# Substitutions in a minibinder against a NadR/Ttd14 AAA domain

The target is a NadR/Ttd14 AAA domain-containing protein from Chloroflexota.

Target sequence: MTNTPPTIAVVGPCASGKSTLIEKLKKRGYTAKHIAQEHSFVPDLWRKRAEPDVLIYLDVSFEESKQRQNISESPKSLYKNQIERLRHAREHADLFLNTTNLTPGEVFQQVQEYINQLKL

Starting binder sequence: QVNLSPEQRAEIAKVKKDIRAYKSMGPNGLKQARKIADEMSESIADTPAQRRAIYDLFQRVINQ

A model of the two together, with the target as the first chain:
Amino acid sequence: MTNTPPTIAVVGPCASGKSTLIEKLKKRGYTAKHIAQEHSFVPDLWRKRAEPDVLIYLDVSFEESKQRQNISESPKSLYKNQIERLRHAREHADLFLNTTNLTPGEVFQQVQEYINQLKL
Amino acid sequence: QVNLSPEQRAEIAKVKKDIRAYKSMGPNGLKQARKIADEMSESIADTPAQRRAIYDLFQRVINQ
């Protein structure tokens, strides 16, 4: 491929660790984009906005998402809506990681190992 | 002077509903509402001018 760096898009429900992963990737020189697919009513927003070379889906359980946001009153229906909005991205993700029991460092390590295995 | 498409306006209306829901959930809910406003103003917009206009619309909901 060309000298253009690959574009990485990160999607996932609220508090899945998207922003932290993107910050870590950018510090290492990657082009990483935050796509707010979980709040969008466009099923494939991630593709239309980014056309990424790599799509990463970070998953998190409802209970862990609620705990990470520290919003005890958050209804499960808001989480279910996010999961529904993420369906297309989940089906097309190049890497799927469940972050419920992972630290941000562990998430970054697994993503970095995946990217390093890519030949481009 | 900023024109928004029917699709953009429909998405803005739906996002406002989510913003109101999170805003009602105390200080941490308000923090989440502000994050949604920032992220979705960028996500919906096709131009920087649209992004600013949409952000202002979301801020009006947050500040109500």

All structures and effects on binding described here are computed, and none is measured.

## The two binder helices and the adjoining loop

Round 1 introduces E39K/A45S. In the binder's second helix, Glu39 rests against target His34, close to the like-charged Glu38, while binder Ala45 in the following loop grazes target Arg49. Engineered into the starting design, the pair is predicted to loosen binding. No reliable bound arrangement emerges, so it is unclear why the seemingly attractive charge reversal fails to help.

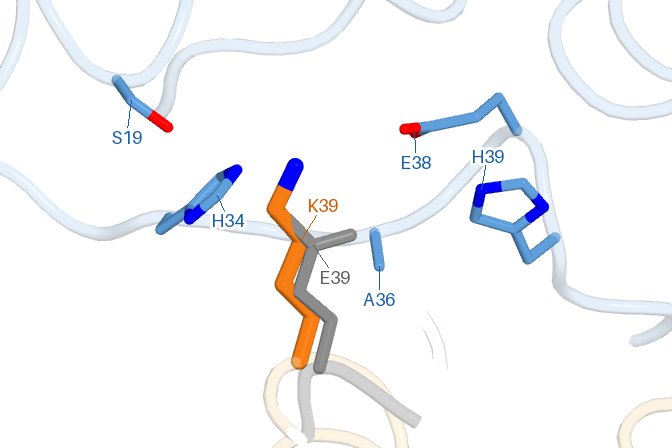
E39K is shown near target His34 and Glu38, with the old side chain gray, the new one orange and target residues blue. In every panel, a dashed line is a polar contact in that particular model; the text follows the consensus of the predictions, so the two can differ.

Round 2 tests Y22I/M40N. Binder Tyr22, in the first helix, contacts target Ile71 and Leu78 and hydrogen-bonds to Gln82; binder Met40, in the second, lies against target His39 and Ser40. The variant is predicted to bind far less strongly than the parent sequence, meaning the best design so far. Its placement is uncertain, but both substitutions plausibly remove useful nonpolar bulk.

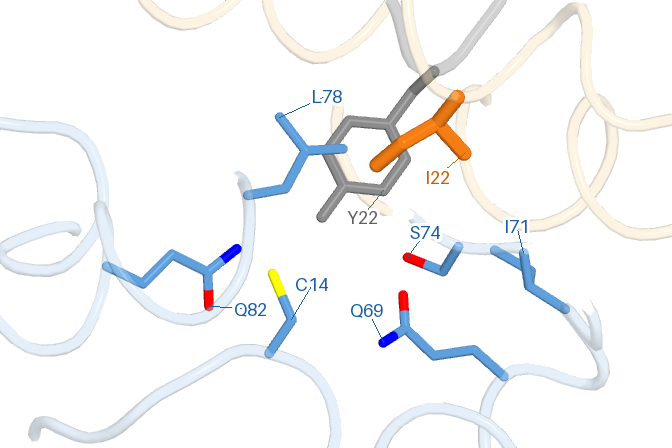
Y22I is shown with target Ile71, Leu78 and Gln82.

In round 3, D18K/S43N replaces binder Asp18, which forms a salt bridge with target Arg85, and binder Ser43, whose backbone hydrogen-bonds to target Arg49. Predicted binding deteriorates. The new contacts cannot be assigned, although a lysine facing Arg85 could turn attraction into repulsion.

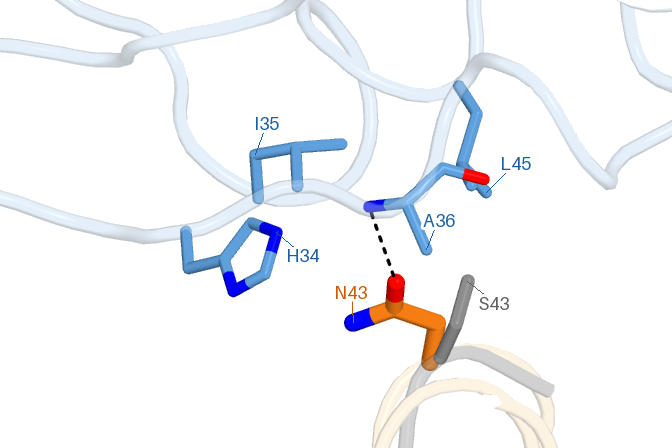
S43N appears beside target Ala36 and Leu45.

Round 4 makes M25R/D46L. Binder Met25 nestles among target Ile71, Ser74, Pro75 and Leu78, and binder Asp46 forms a salt bridge from the loop to target Arg49. Modelling indicates a weaker interface. Without a dependable structure, the likely costs are a charge on a largely nonpolar patch and a lost ion pair.

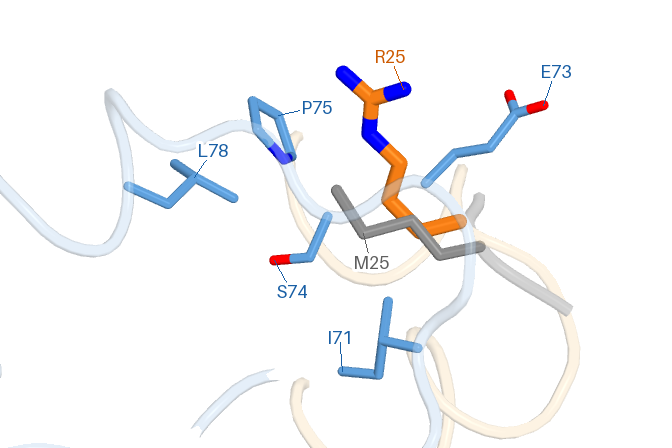
M25R is drawn with target Ile71, Pro75 and Leu78.

Round 5 combines D18Y/M25I/M40T, altering the binder residues that meet target Arg85, the Ile71 patch and His39/Ser40, respectively. Together they loosen predicted binding. Binder Tyr18 hydrogen-bonds to target His39 and Arg85 but forms no salt bridge, binder Ile25 misses target Leu78, and binder Thr40 retains only target His39. These losses may outweigh the new hydrogen bonds.

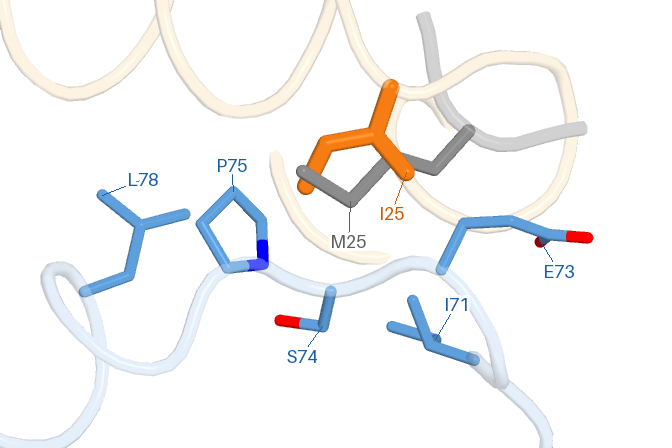
M25I is shown with target Ile71, Ser74, Pro75 and Leu78.

Round 6 examines E11A/V15H/D46N. Binder Glu11 hydrogen-bonds to target Ser40 and the Phe41 backbone, binder Val15 brushes target His39, and binder Asp46 pairs with target Arg49. The variant is computed to bind much less strongly than the parent sequence. It cannot be placed with confidence; losing two interacting carboxylates is a possible cause.

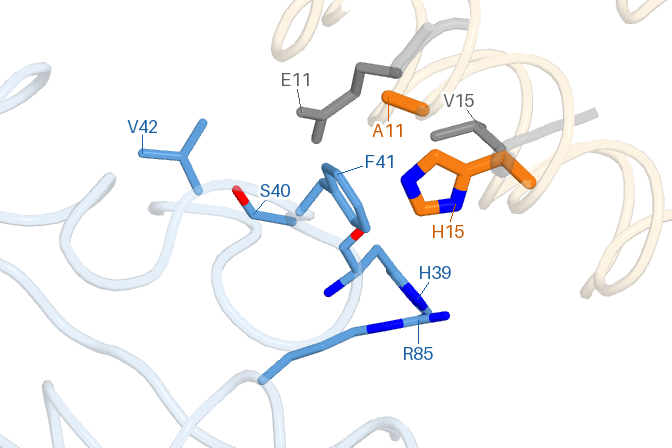
E11A/V15H appears with target His39, Ser40 and Phe41.

Round 7 applies M25A/N28S/I36Y. Binder Met25 covers the target's Ile71 patch, binder Asn28 hydrogen-bonds to the backbone of target Asn70, and binder Ile36 leans on target His39. Expected binding deteriorates sharply. The bound geometry is unresolved, leaving both lost contacts at positions 25 and 28 and crowding at 36 as candidates.

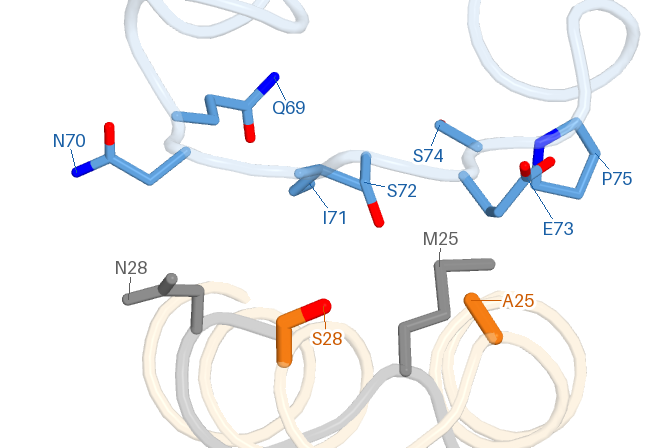
M25A/N28S is drawn beside target Asn70, Ile71 and Pro75.

## The target surface around His39 and Arg49, and its flanks

Round 8 introduces V15T/S43D. Binder Val15 makes only glancing contact with target His39, and binder Ser43 engages target Arg49 through its backbone. The modelled interface strengthens, and this variant becomes the parent sequence. Binder Asp43 keeps the Arg49 bond, adds a hydrogen bond to the target Ala36 backbone and contacts target Leu45. Binder Thr15 remains marginal, while its neighbor Lys14 now reaches the target His39 backbone and the like-charged Arg85. Asp43 offers a plausible explanation, but neither substitution is tested alone.

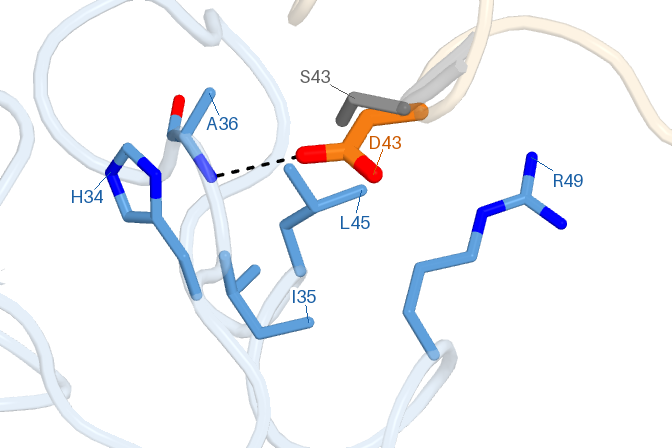
S43D is shown with target Ala36, Leu45 and Arg49.

Round 9 tests E11L/G29F. Binder Glu11 bonds to and rests against target Ser40 and Phe41, whereas binder Gly29 scarcely meets target Ile71. Built into the new parent sequence, the pair greatly loosens predicted binding. No trustworthy complex results. Leucine cannot supply the glutamate's hydrogen bonds, and phenylalanine may not fit in place of glycine.

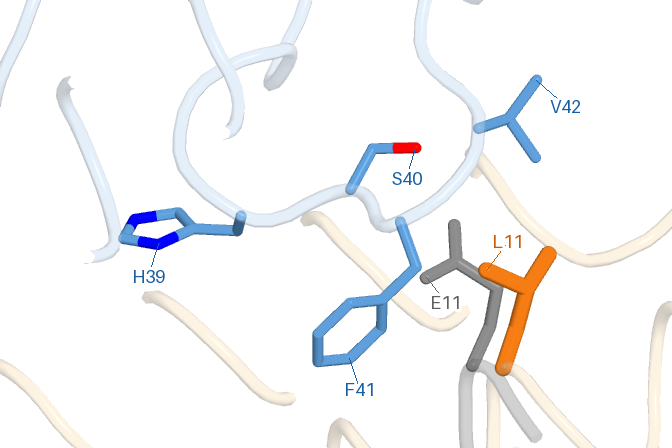
E11L appears beside target Ser40, Phe41 and Val42.

In round 10, N28Y/A45L changes binder Asn28, bonded to the target Asn70 backbone, and binder Ala45, whose own backbone now bonds to target Arg49. The variant is expected to bind far less strongly than the parent sequence. Binder Leu45 keeps its bond, and binder Tyr28 still hydrogen-bonds to Asn70, though no longer to its backbone. Binder Glu39 also loses a hydrogen bond to target His34. These modest changes do not fully explain so large a drop.

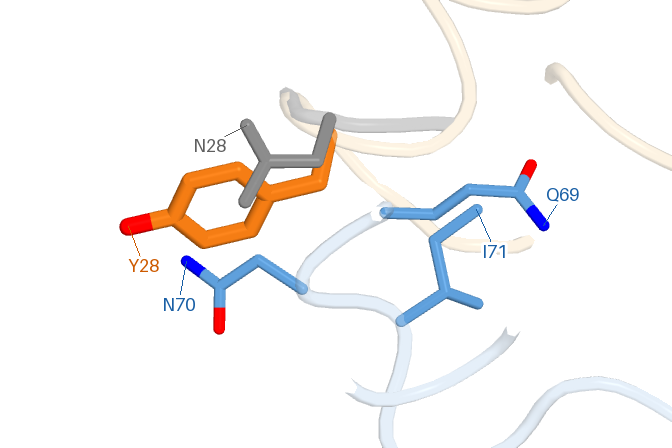
N28Y is drawn with target Gln69, Asn70 and Ile71.

Round 11 makes A10E/D46K. Binder Ala10 skims target Phe41, and binder Asp46 holds the salt bridge to target Arg49. Computed binding deteriorates. Binder Glu10 finds no stable partner, and binder Lys46 hardly reaches Arg49, as charge repulsion would suggest. The binder's Glu42 backbone picks up a bond to Arg49, but its Lys14 disengages from target His39 and Arg85.

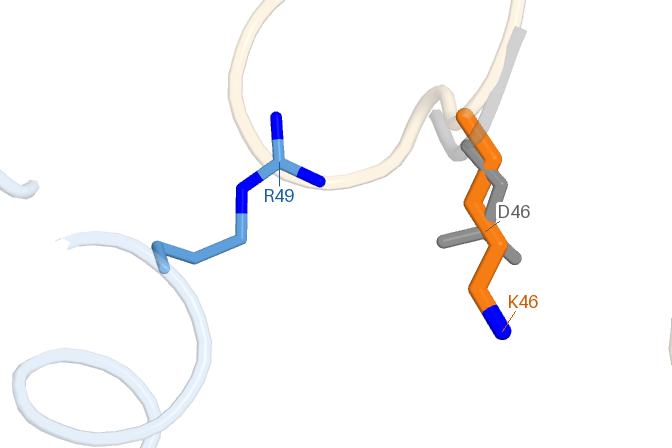
D46K is shown with target Arg49.

Round 12 examines E7G/E39L. Binder Glu7 lies against target Val42, and binder Glu39 hydrogen-bonds to target His34. Modelling gives a much weaker interface. Binder Gly7 makes no lasting contact, binder Leu39 touches target His34 and Ala36 without a hydrogen bond, and binder Met25 loses contact with target Glu73. Glycine may also destabilize the first helix.

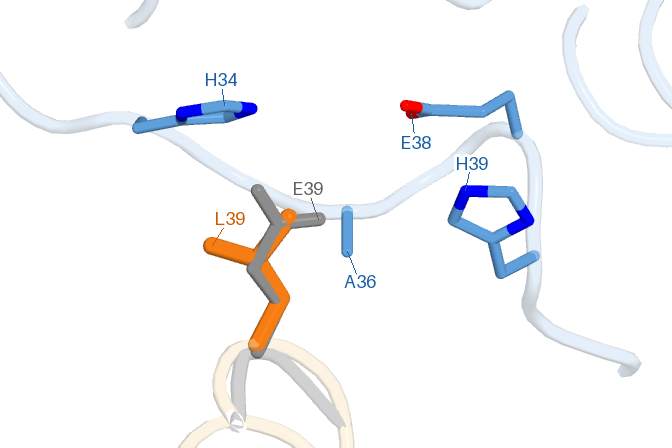
E39L appears with target His34, Ala36 and Glu38.

## The first binder helix and its neighbors

Round 13 combines E7L/M25F/I44V. Binder Glu7 contacts target Val42, binder Met25 contacts target Ile71, Glu73, Ser74 and Pro75, and the backbone of binder Ile44 bonds to target Arg49. Engineered into the parent sequence, the substitutions tighten predicted binding, and all three are carried forward. The existing contacts persist, binder Phe25 also reaches target Leu78, and binder Gln32 now meets target Cys14. Fuller coverage by the aromatic ring and a better nonpolar match between binder Leu7 and target Val42 may both contribute.

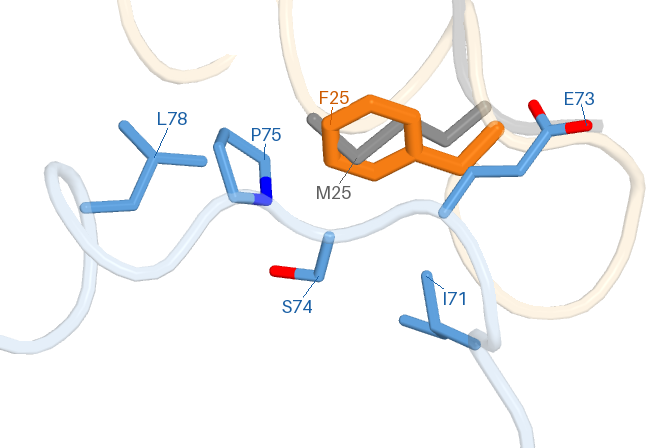
M25F is drawn among target Ile71, Glu73, Ser74, Pro75 and Leu78.

Round 14 tests K14N/Y22S. Binder Lys14 bonds to the target His39 backbone and lies against Phe41 and Arg85; binder Tyr22 engages target Ile71, Leu78 and Gln82. The variant is predicted to bind much less strongly than the parent sequence. Binder Asn14 keeps the His39 and Phe41 contacts and hydrogen-bonds to Arg85, but binder Ser22 has no consistent partner, and binder Gln32 leaves target Cys14. Loss of the tyrosine is a likely factor, consistent with round 2, although neither round isolates it.

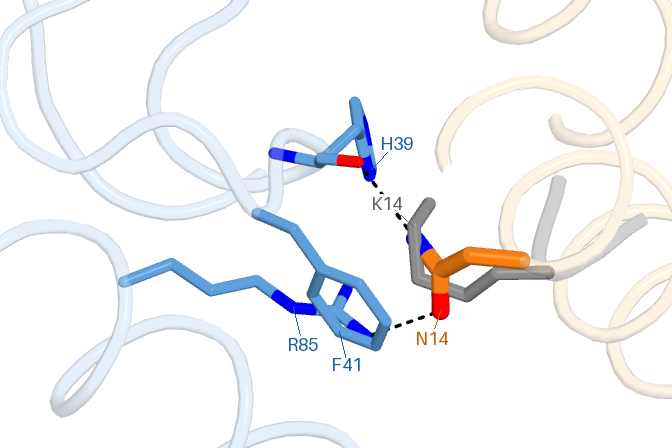
K14N is shown with target His39, Phe41 and Arg85.

In round 15, L7F/A10R/D46E alters the binder's contact with target Val42, its slight touch on Phe41 and its salt bridge to Arg49. Predicted binding deteriorates. Binder Phe7 and Arg10 rest on target Val42 and Phe41, respectively, but binder Glu46 loses the salt bridge. A backbone bond to Arg49 also shifts from binder Val44 to Glu42. Side-chain length, as well as charge, may therefore matter at position 46.

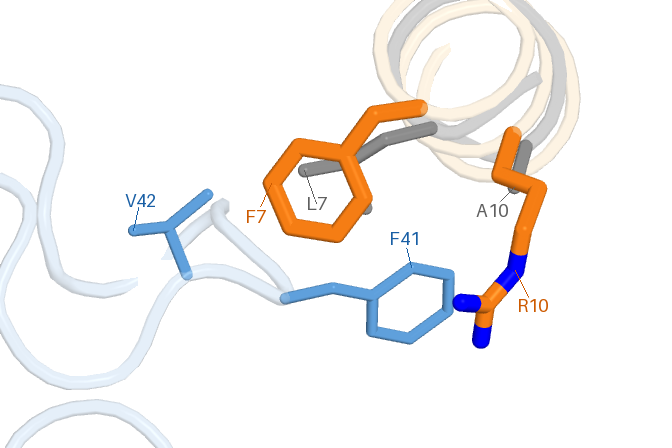
L7F/A10R appears beside target Phe41 and Val42.

Round 16 applies E11D/M40G. Binder Glu11 hydrogen-bonds to target Ser40 and Phe41, and binder Met40 spans target Ala36, His39 and Ser40. The modelled interface weakens severely. No reliable arrangement is available, but aspartate may be too short for those bonds, and glycine probably leaves a cavity.

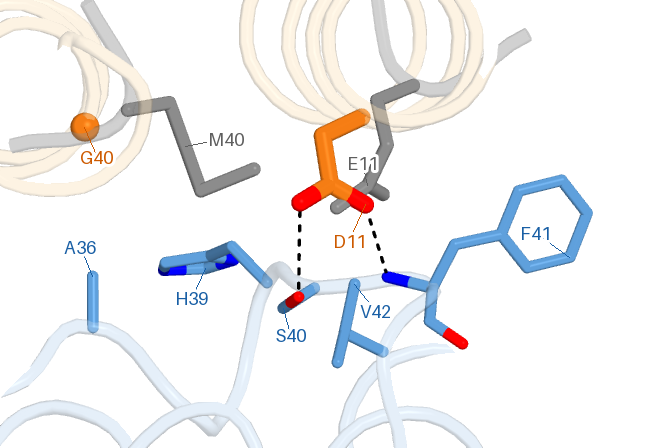
E11D/M40G is drawn with target Ala36, His39, Ser40 and Phe41.

Round 17 introduces K14E/D18Q. Binder Lys14 contacts target His39 and Phe41 while holding a positive charge beside target Arg85, the salt-bridge partner of binder Asp18. Built into the parent sequence, the pair tightens predicted binding and is retained. Binder Glu14 takes over the salt bridge and stays against Phe41, while binder Gln18 hydrogen-bonds to both the backbone and side chain of target His39. Binder Leu7 also gains contact with target Phe41. The exchange of partners appears to relieve repulsion while keeping Arg85 paired.

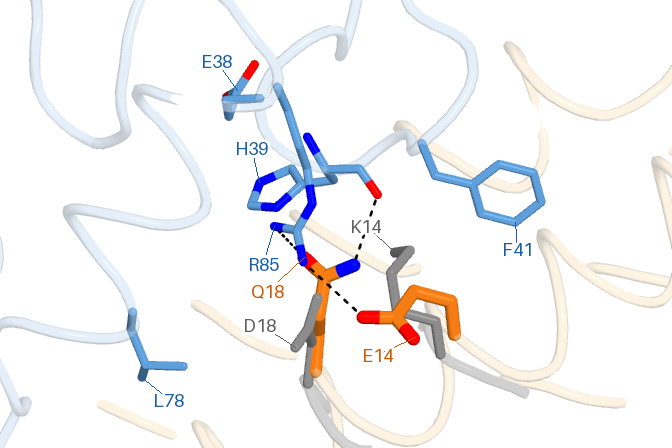
K14E/D18Q is shown with target His39, Phe41 and Arg85.

Round 18 examines L7P/E39W. Binder Leu7 lies across target Phe41 and Val42, and binder Glu39 rests on target His34 near Glu38. The variant is predicted to bind about as strongly as the parent sequence, which stays unchanged. Binder Pro7 has no persistent contact, while binder Trp39 remains against His34. Relief of repulsion from Glu38 might offset the lost packing, or both changes may matter little.

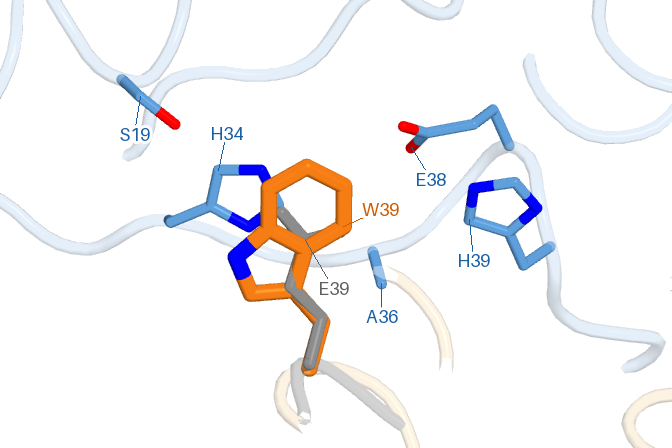
E39W appears with target His34, Ala36 and Glu38.

## The interface as a whole

The best design is the round 17 variant, carrying E7L/K14E/V15T/D18Q/M25F/S43D/I44V. Its interface is modelled with confidence, and its predicted binding is far better than that of the starting design.

Final binder sequence: QVNLSPLQRAEIAETKKQIRAYKSFGPNGLKQARKIADEMSEDVADTPAQRRAIYDLFQRVINQ

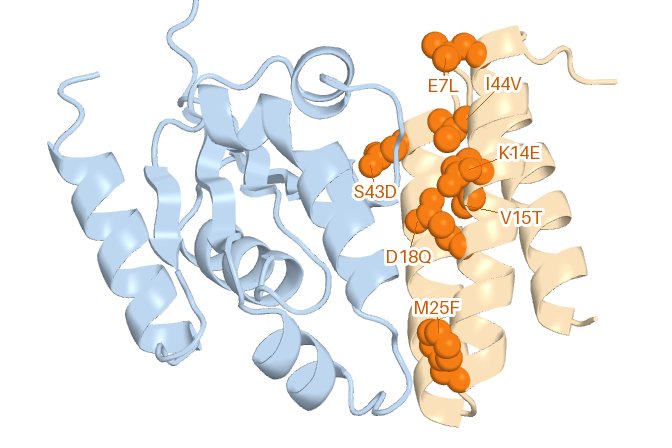
The whole final complex is shown with the target pale blue, the binder pale orange and side chains that differ from the start as orange spheres.

Every round changes several residues, so preferences at single positions remain inferences. For packing, the predictions favor aromatic binder residues, Tyr22 and Phe25, over the target's Ile71/Leu78 patch, and binder Ile36 and Met40 against target His39. Binder Leu7 suits target Phe41 and Val42 but may be dispensable.

For polar contacts, they favor binder Glu11 at target Ser40 and Phe41, binder Glu14 at target Arg85, binder Gln18 at target His39, and binder Asn28 at the target Asn70 backbone. Binder Asp43 bonds to the target Ala36 backbone, while binder Asp46 and the backbone of positions 43 to 45 hold target Arg49.

The predictions disfavor variants that shrink binder positions 22 or 40, place a small, branched or charged residue at 25, or replace Glu11, Asn28 or Asp46. Even exchanges that preserve the charge at 11 and 46 accompany weaker predicted binding, suggesting that this target needs both the appropriate charge and the appropriate reach.